Client: The target is ribonuclease P protein component 2 from Halovivax, with this sequence: MKHLPKHLRPRWRYLSVGLETPPGESVARRSFQRECWYAAQNLLGDPGSAAADLTVVAFEFGGSDGGTSGSTEETGAKGEFGEALVRVRRGETDPARAALACIDSIDDVPVGVHVRGVSGTIRAARNSFLELA

The starting design is a 91-residue minibinder: DERRAIRIALQILRALIALLRRAGGDDDTVEELRREAIEAIRNRDEDGFDEVLETIFELISESEDYFFFQRRFEELYEVLVKYAEEYWRRS

Predicted structure:
């Protein structure tokens, strides 16, 4: 990575992402990362995908707790839930959100992907990620 | 640019139509709504666009798994509107 003055360095944004699958299904971190790249490439083309530079920086998927901000009242929901933090270049959050919204399956597993929030620092993003648990 | 915005909007619409089909929409109704949405976007028909999207939401709300489909619809709707409006305002 090039050394630039702070105001000239590429700035990152962190998307807090919820994932939801049918009961008994799961999504691996590597599979989600690949799907982020495929979705960005499909929607934005190779240049747009490179500009967004979607990178999964935190990931947890498990069937134990589907609680997320704004979804704790979904008792009786039958799906499995996961959480992710996806890093994207500043200025590319809108295209990235669009690409993530277009994901409908990962390795033939139906999946719902939704962005819950956007943070400007990794510290703020990790705090939001922990609070979603 | 204007061409990028409409291309992105139409790809998001494709995902939304796929969602409607998975929610149990019948083939003829889904295809009609797809065509109407494309036409509304291309012709900058904001009222027609709103009517089609409202109809899609109503059909999704009839699904037994409507909380799952409703969350997906809301996310796709927000991004679709953003790019459709970008297209409409760049002319």
């Amino acid at each position: 990575m090039k050394h630039l003055p702070k105001h000239l360095r590429p700035r990152w944004r962190y998307l807090s992402v919820g994932l939801e699958t049918p009961p008994g299904e799961s999504v691996a971190r590597r599979s989600f990362q690949r799907e982020c790249w495929y979705a960005a490439q499909n929607l934005l083309g190779d240049p747009g995908s490179a500009a967004a530079d979607l990178t999964v920086v935190a990931f947890e998927f498990g069937g134990s707790d589907g609680g997320t901000s704004g979804s704790t009242e979904e008792t009786g929901a039958k799906g499995e839930f996961g959480e992710a933090l996806v890093r994207v270049r500043r200025g590319e959050t809108d295209p990235a959100r669009a690409a993530l919204a277009c994901i409908d399956s990962i390795d033939d597993v139906p999946v719902g992907v939704h962005v819950r929030g956007v943070s400007g620092t990794i510290r703020a993003a990790r705090n939001s990620f922990l609070e979603l648990a | 640019d204007e061409r990028r915005a409409i291309r992105i909007a139409l790809q998001i619409l494709r995902a939304l139509i796929a969602l409607l089909r998975r929610a149990g929409g019948d083939d003829d109704t889904v295809e009609e709504l797809r065509r109407e949405a494309i036409e509304a976007i291309r012709n900058r028909d904001e009222d027609g666009f709103d009517e089609v999207l409202e109809t899609i939401f109503e059909l999704i709300s009839e699904s037994e798994d409507y909380f799952f489909f409703q969350r997906r619809f809301e996310e796709l709707y927000e991004v679709l509107v953003k790019y459709a409006e970008e297209y409409w305002r760049r002319s």

Where do they meet?

Consultant: Every structure and outcome here is a prediction, and nothing is measured. Binder helix 1 lays I8, Q11, I12 and A15 across a largely nonpolar patch formed by target L43, A98 and C102. Binder helix 4 runs from the target's strand residues E20, G112 and H114 along the helix bearing A101, R97 and D94, mixing nonpolar contacts with salt bridges and hydrogen bonds. Each variant is made from and compared with the working design, meaning the best so far.

Client: What does I6L in binder helix 1 do?

Consultant: It gives a poorer predicted binder. I6 has no stable contact with the target, and the variant cannot be placed reliably, so the contacts do not explain this result.

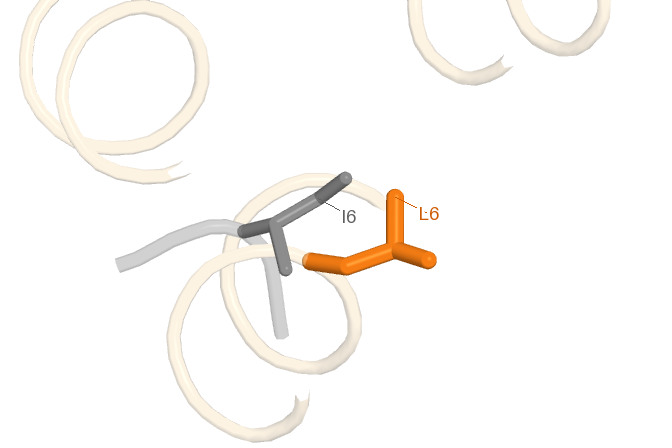
I6L, with no target residue near enough to draw; close-ups show the old side chain in gray, the new in orange and target residues in blue. Throughout, dashed lines are the polar contacts of just the one model drawn; the description keeps to bonds found in a majority of the models.

Client: And R72E+V79I, both in helix 4?

Consultant: The calculation disfavors the pair. R72 hydrogen-bonds to the backbone of target A101 and I103, while V79 rests against target R97 and A98. The variant's contacts are uncertain. Glutamate cannot donate hydrogen bonds to backbone carbonyls, and isoleucine may crowd its neighbors, but the effects cannot be separated.

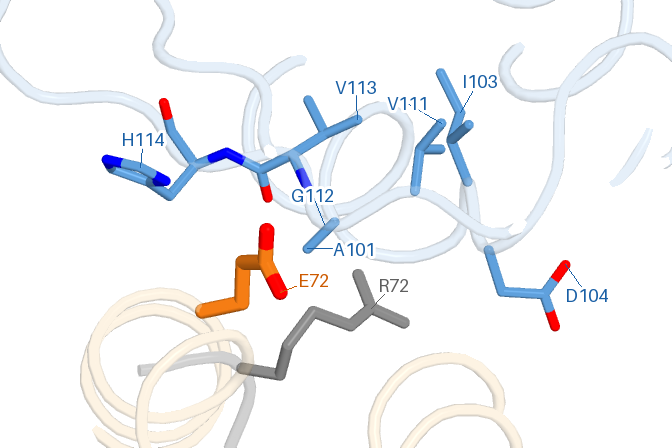
R72E, with target A101, I103, D104 and G112.

Client: How about R71Q in the same helix?

Consultant: This variant is a poorer predicted binder. R71 forms a salt bridge with target E20 and lies against target H114. Neutral glutamine gives up that charge pairing, which may be why no dependable binding arrangement emerges.

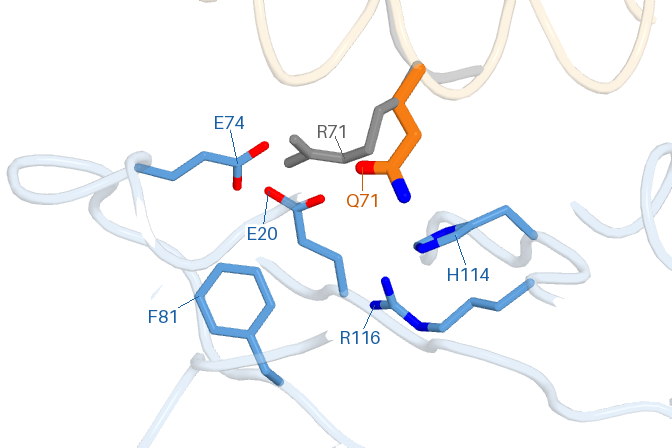
R71Q overlaid on the earlier design's pose, with target E20, F81 and H114.

Client: What happens with R4E in helix 1?

Consultant: It is disfavored. R4 only grazes target L44 and P95, and the variant has no trustworthy placement. Reversing the charge could matter, but such slight contacts offer little explanation.

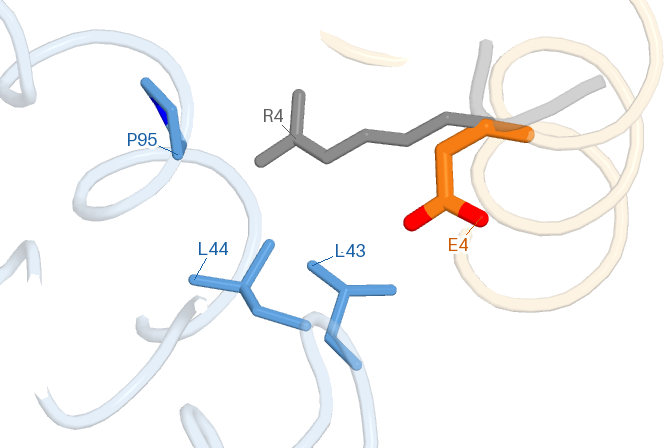
R4E, with target L43, L44 and P95.

Client: What about Q11Y, further along that helix?

Consultant: The result is a poorer predicted binder. Q11 sits against target L43. An aromatic ring could suit a leucine neighbor in principle, but may be too bulky here; the complex is too uncertain to tell.

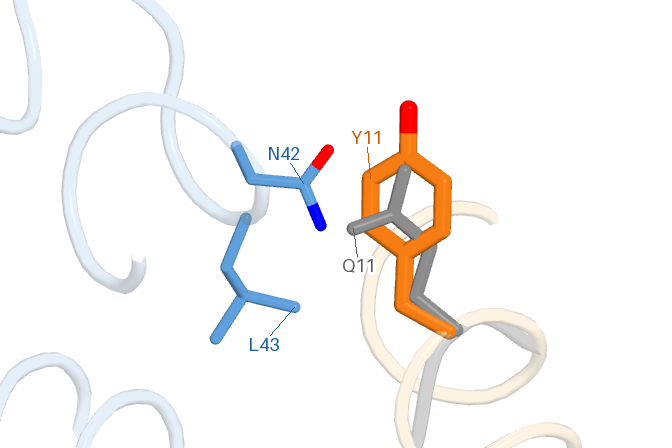
Q11Y superimposed on the earlier pose, beside target N42 and L43.

Client: How does F68V+Y83L in helix 4 fare?

Consultant: It is disfavored by the calculation. F68 covers target E20 and G112, while Y83 brushes target D94, P95 and A98. Both rings give way to smaller side chains, whose contacts are unresolved. Lost reach is plausible, though neither mutation can be singled out.

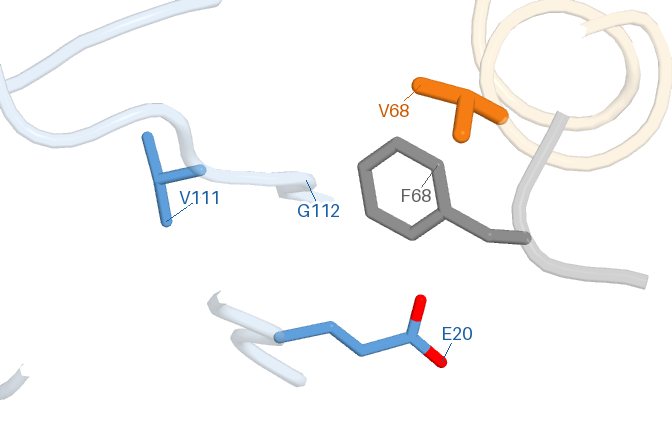
F68V, with target E20, V111 and G112.

Client: And R72F?

Consultant: That makes a poorer predicted binder. Phenylalanine's ring cannot reproduce arginine's hydrogen bonds to the backbone of target A101 and I103. With no reliable model of this complex, I can only infer that bulk alone is a poor substitute.

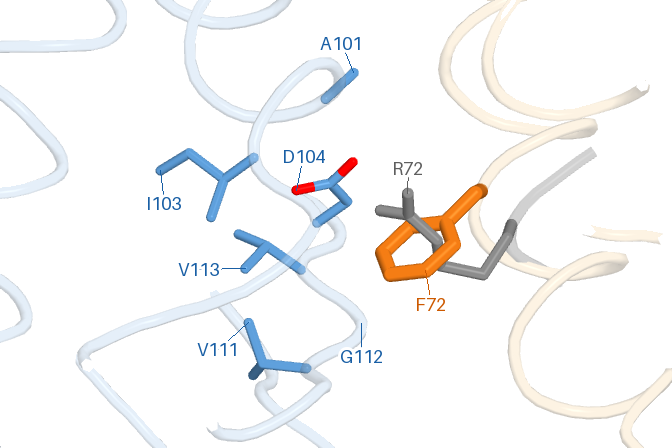
R72F, with target A101, I103 and G112.

Client: What comes of I12K+R22F in helix 1?

Consultant: The combination is disfavored. I12 touches target A98, whereas R22 only skims target D104 and P110. Lysine would bring charge into a nonpolar contact, and phenylalanine removes a positive charge near an aspartate. Either might hurt, and the variant's position on the target is unclear.

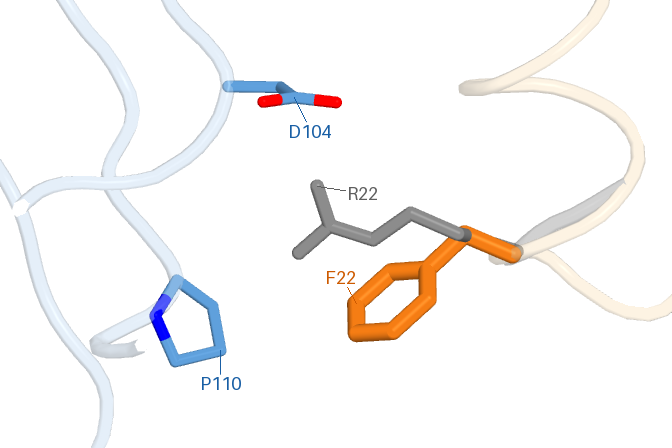
R22F laid over the earlier pose, with target D104 and P110.

Client: What does L76A do in helix 4?

Consultant: It yields a poorer predicted binder. L76 leans on target A101, and the variant finds no convincing fit. Because the target's alanine is so small, the binder probably needs a longer side chain to span the gap.

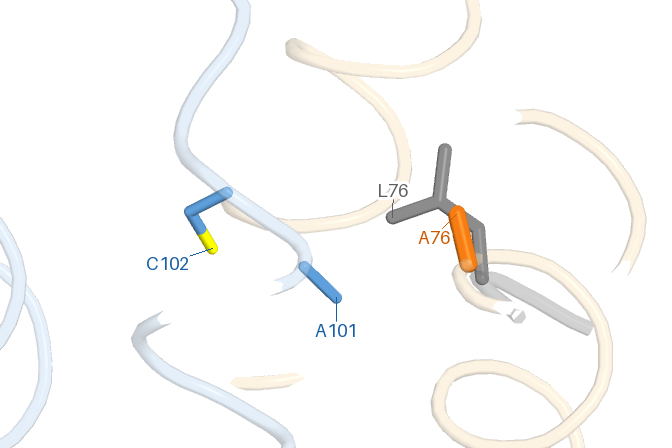
L76A, with target A101 and C102.

Client: How does Q11I compare?

Consultant: The calculation disfavors it. Isoleucine might seem a natural partner for target L43, yet its contacts cannot be established. Taken with Q11Y, this suggests that glutamine's flexible, unbranched shape or its amide suits the spot better than added hydrophobic bulk.

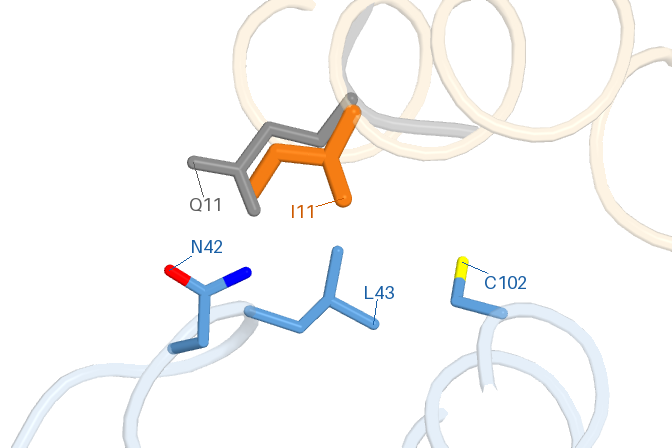
Q11I overlaid on the earlier pose, with target N42, L43 and C102.

Client: And R72Y?

Consultant: It is a poorer predicted binder. Tyrosine can donate a hydrogen bond, but its rigid ring may not direct the hydroxyl toward the target backbone at A101 and I103, where arginine reaches. The variant's docking remains doubtful.

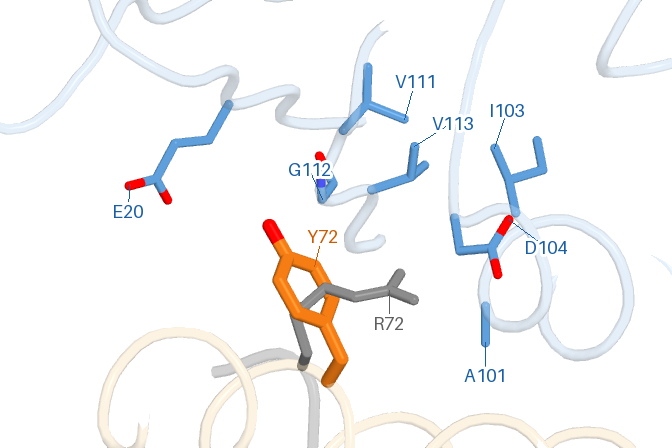
R72Y, with target E20, A101, I103 and G112.

Client: What about I8K+R22Q in helix 1?

Consultant: This pair is disfavored. I8 makes a nonpolar contact with target L43, and R22 lies at the fringe by target D104 and P110. No credible arrangement shows the replacements. A charge beside leucine is a plausible cost, but R22Q may contribute too.

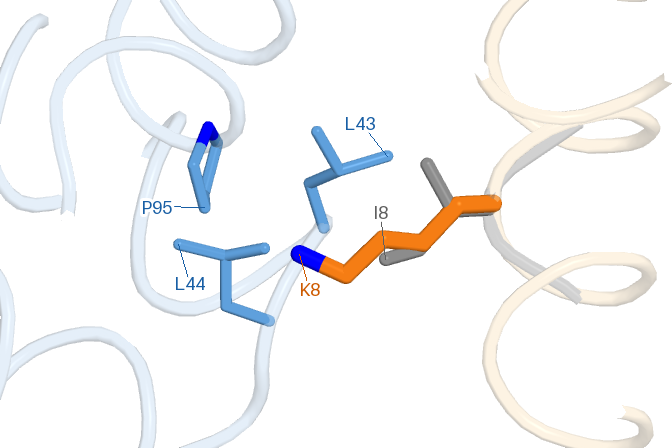
I8K superimposed on the earlier pose, with target L43, L44 and P95.

Client: And I8Q by itself?

Consultant: A poorer predicted binder results, so the starting sequence remains the working design. Glutamine puts a polar group where isoleucine meets target L43, and the binder's placement becomes uncertain. Both variants at position 8 fit a preference for a hydrophobic side chain.

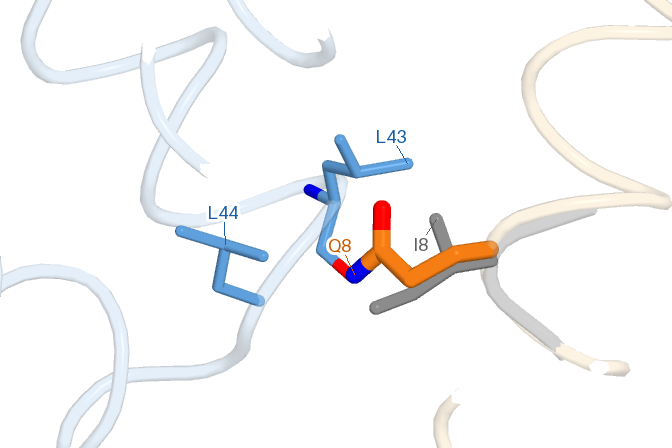
I8Q laid over the earlier pose, with target L43 and L44.

Client: How does F68K turn out?

Consultant: It is disfavored by the calculation. Lysine could conceivably pair with target E20, but no reliable structure supports that. As with valine, the broad ring lying over target E20 and G112 is gone, and that surface may matter more than complementary charge.

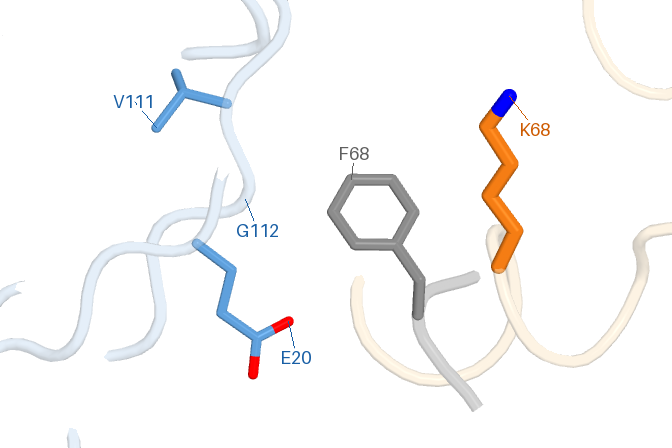
F68K, with target E20, V111 and G112.

Client: What happens with K82F in helix 4?

Consultant: This is a better predicted binder and becomes the working design. K82 both touches target D94 and forms a salt bridge with it; F82 keeps the contact without the charge pairing. Elsewhere, binder L76 gains contact with target C102, while binder R72 loses its hydrogen bond to target A101. The salt bridge seems dispensable, perhaps because a ring offers a broader, less mobile packing surface.

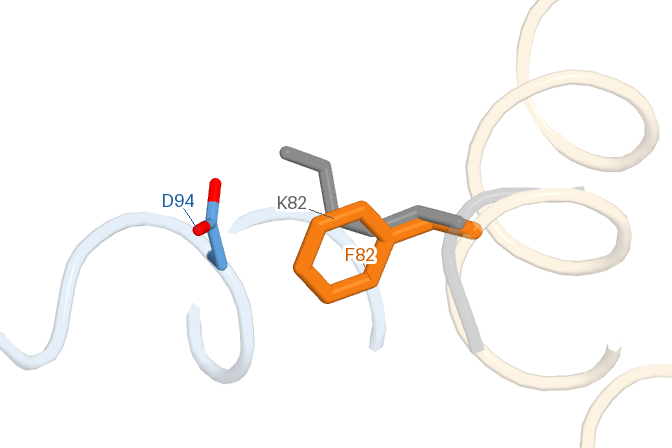
K82F, with target D94.

Client: And Y83W, next door?

Consultant: It is a far better predicted binder, and the mutation is carried forward with K82F. Where Y83 only brushes target D94, P95 and A98, W83 settles against D94 and P95. The larger ring probably closes a gap, and proline is a good partner for an aromatic face. Binder R72 recovers its hydrogen bond to target A101, binder E75 gains one to the backbone of target V115, and binder I12 picks up the contact with target A98 also seen at the start. The whole interface may be better seated.

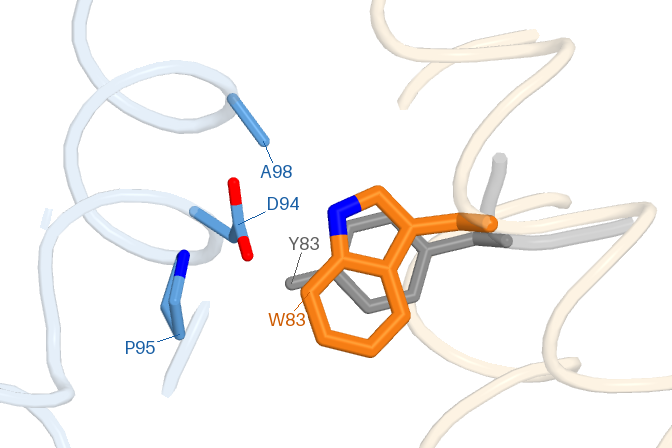
Y83W, with target D94, P95 and A98.

Client: What about D65M+Y77K, in a loop and helix 4 respectively?

Consultant: The calculation favors the pair, and both join the working design. Neither position holds a steady target contact before or after, although binder R72 adds a hydrogen bond to the backbone of target C102. Direct contacts do not explain the gain. A shift in the binder's charge or shape is possible, and neither mutation can take the credit alone.

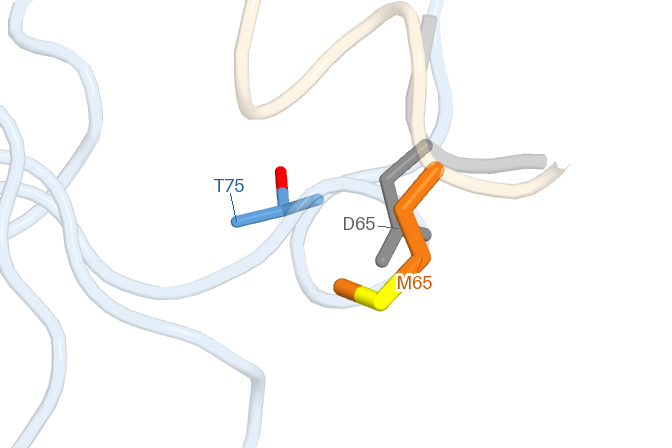
D65M, with target T75.

Client: How does R72Q+L76K fare?

Consultant: It is about equally favored, so the working design stays as it is. Q72 keeps arginine's contact with target G112, but loses the one with D104 and the backbone hydrogen bonds to A101, C102 and I103. K76 trades leucine's packing against target A101 and C102 for a hydrogen bond to the A101 backbone. Binder W83 gains contact with target A98, while binder I8 and E75 lose theirs with target L44 and A101, respectively.

Lysine may partly take over arginine's role, or the mutations already adopted may make the interface more tolerant. Either way, R72 and L76 can be replaced together in this setting.

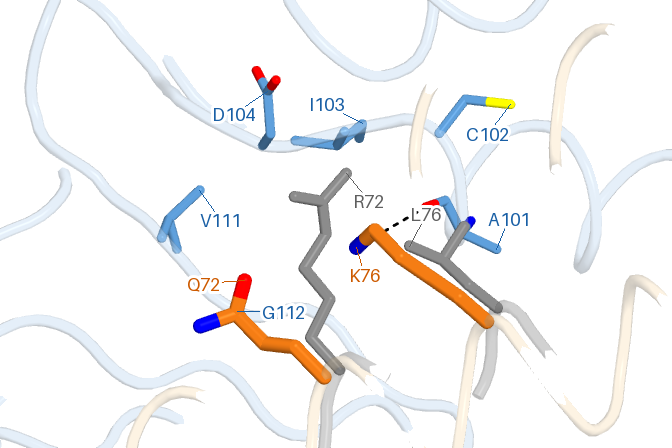
R72Q+L76K, with target A101, C102, I103, D104 and G112.

Client: Which design is best overall?

Consultant: The one carrying D65M+Y77K+K82F+Y83W is a far better predicted binder than the start, with a confidently modelled interface. Its sequence is: DERRAIRIALQILRALIALLRRAGGDDDTVEELRREAIEAIRNRDEDGFDEVLETIFELISESEMYFFFQRRFEELKEVLVFWAEEYWRRS

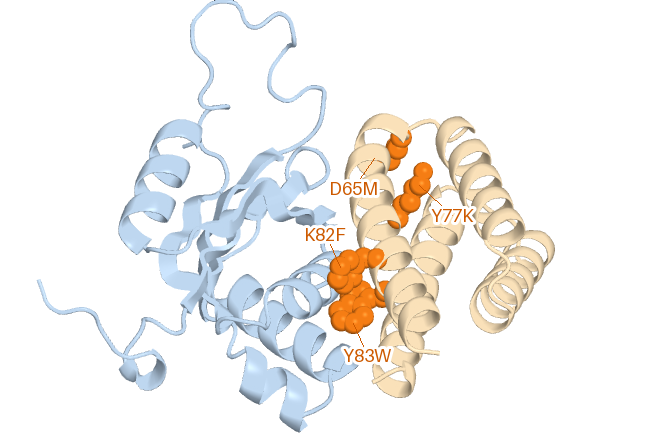
The final complex, with the target pale blue, the binder pale orange and side chains that differ from the start as orange spheres.

Client: So what does this target want from a binder?

Consultant: The predictions favor aromatic side chains at binder positions 82 and 83, with phenylalanine against target D94 and, above all, tryptophan against D94 and P95. At the other end of helix 4, they favor keeping F68, which in the final model spreads over target E20, T21, P22, P110 and V111.

Between those rings, the favored design matches charges, with binder R71 facing target E20, and binder E75 and E78 facing target R97. It also offers a long, positively charged hydrogen-bond donor to the target backbone around A101. R72 supplies this with L76 packed alongside, though Q72 with K76 does about as well. Binder V79 covers target R97, A98 and A101.

On helix 1, the predictions favor hydrophobic I8 and flexible Q11 against target L43. The final model also has nonpolar I12 and A15 on the patch formed by target A98 and C102, and R22 hydrogen-bonded to the backbone of target D104, though no variant isolates their contributions.

The calculation argues against aromatic rings at binder position 72, lysine at 68, glutamine at 71, alanine at 76, polar residues at 8, and tyrosine or isoleucine at 11. Even I6L and R4E are disfavored, so a position with little or no target contact should not be assumed free to change.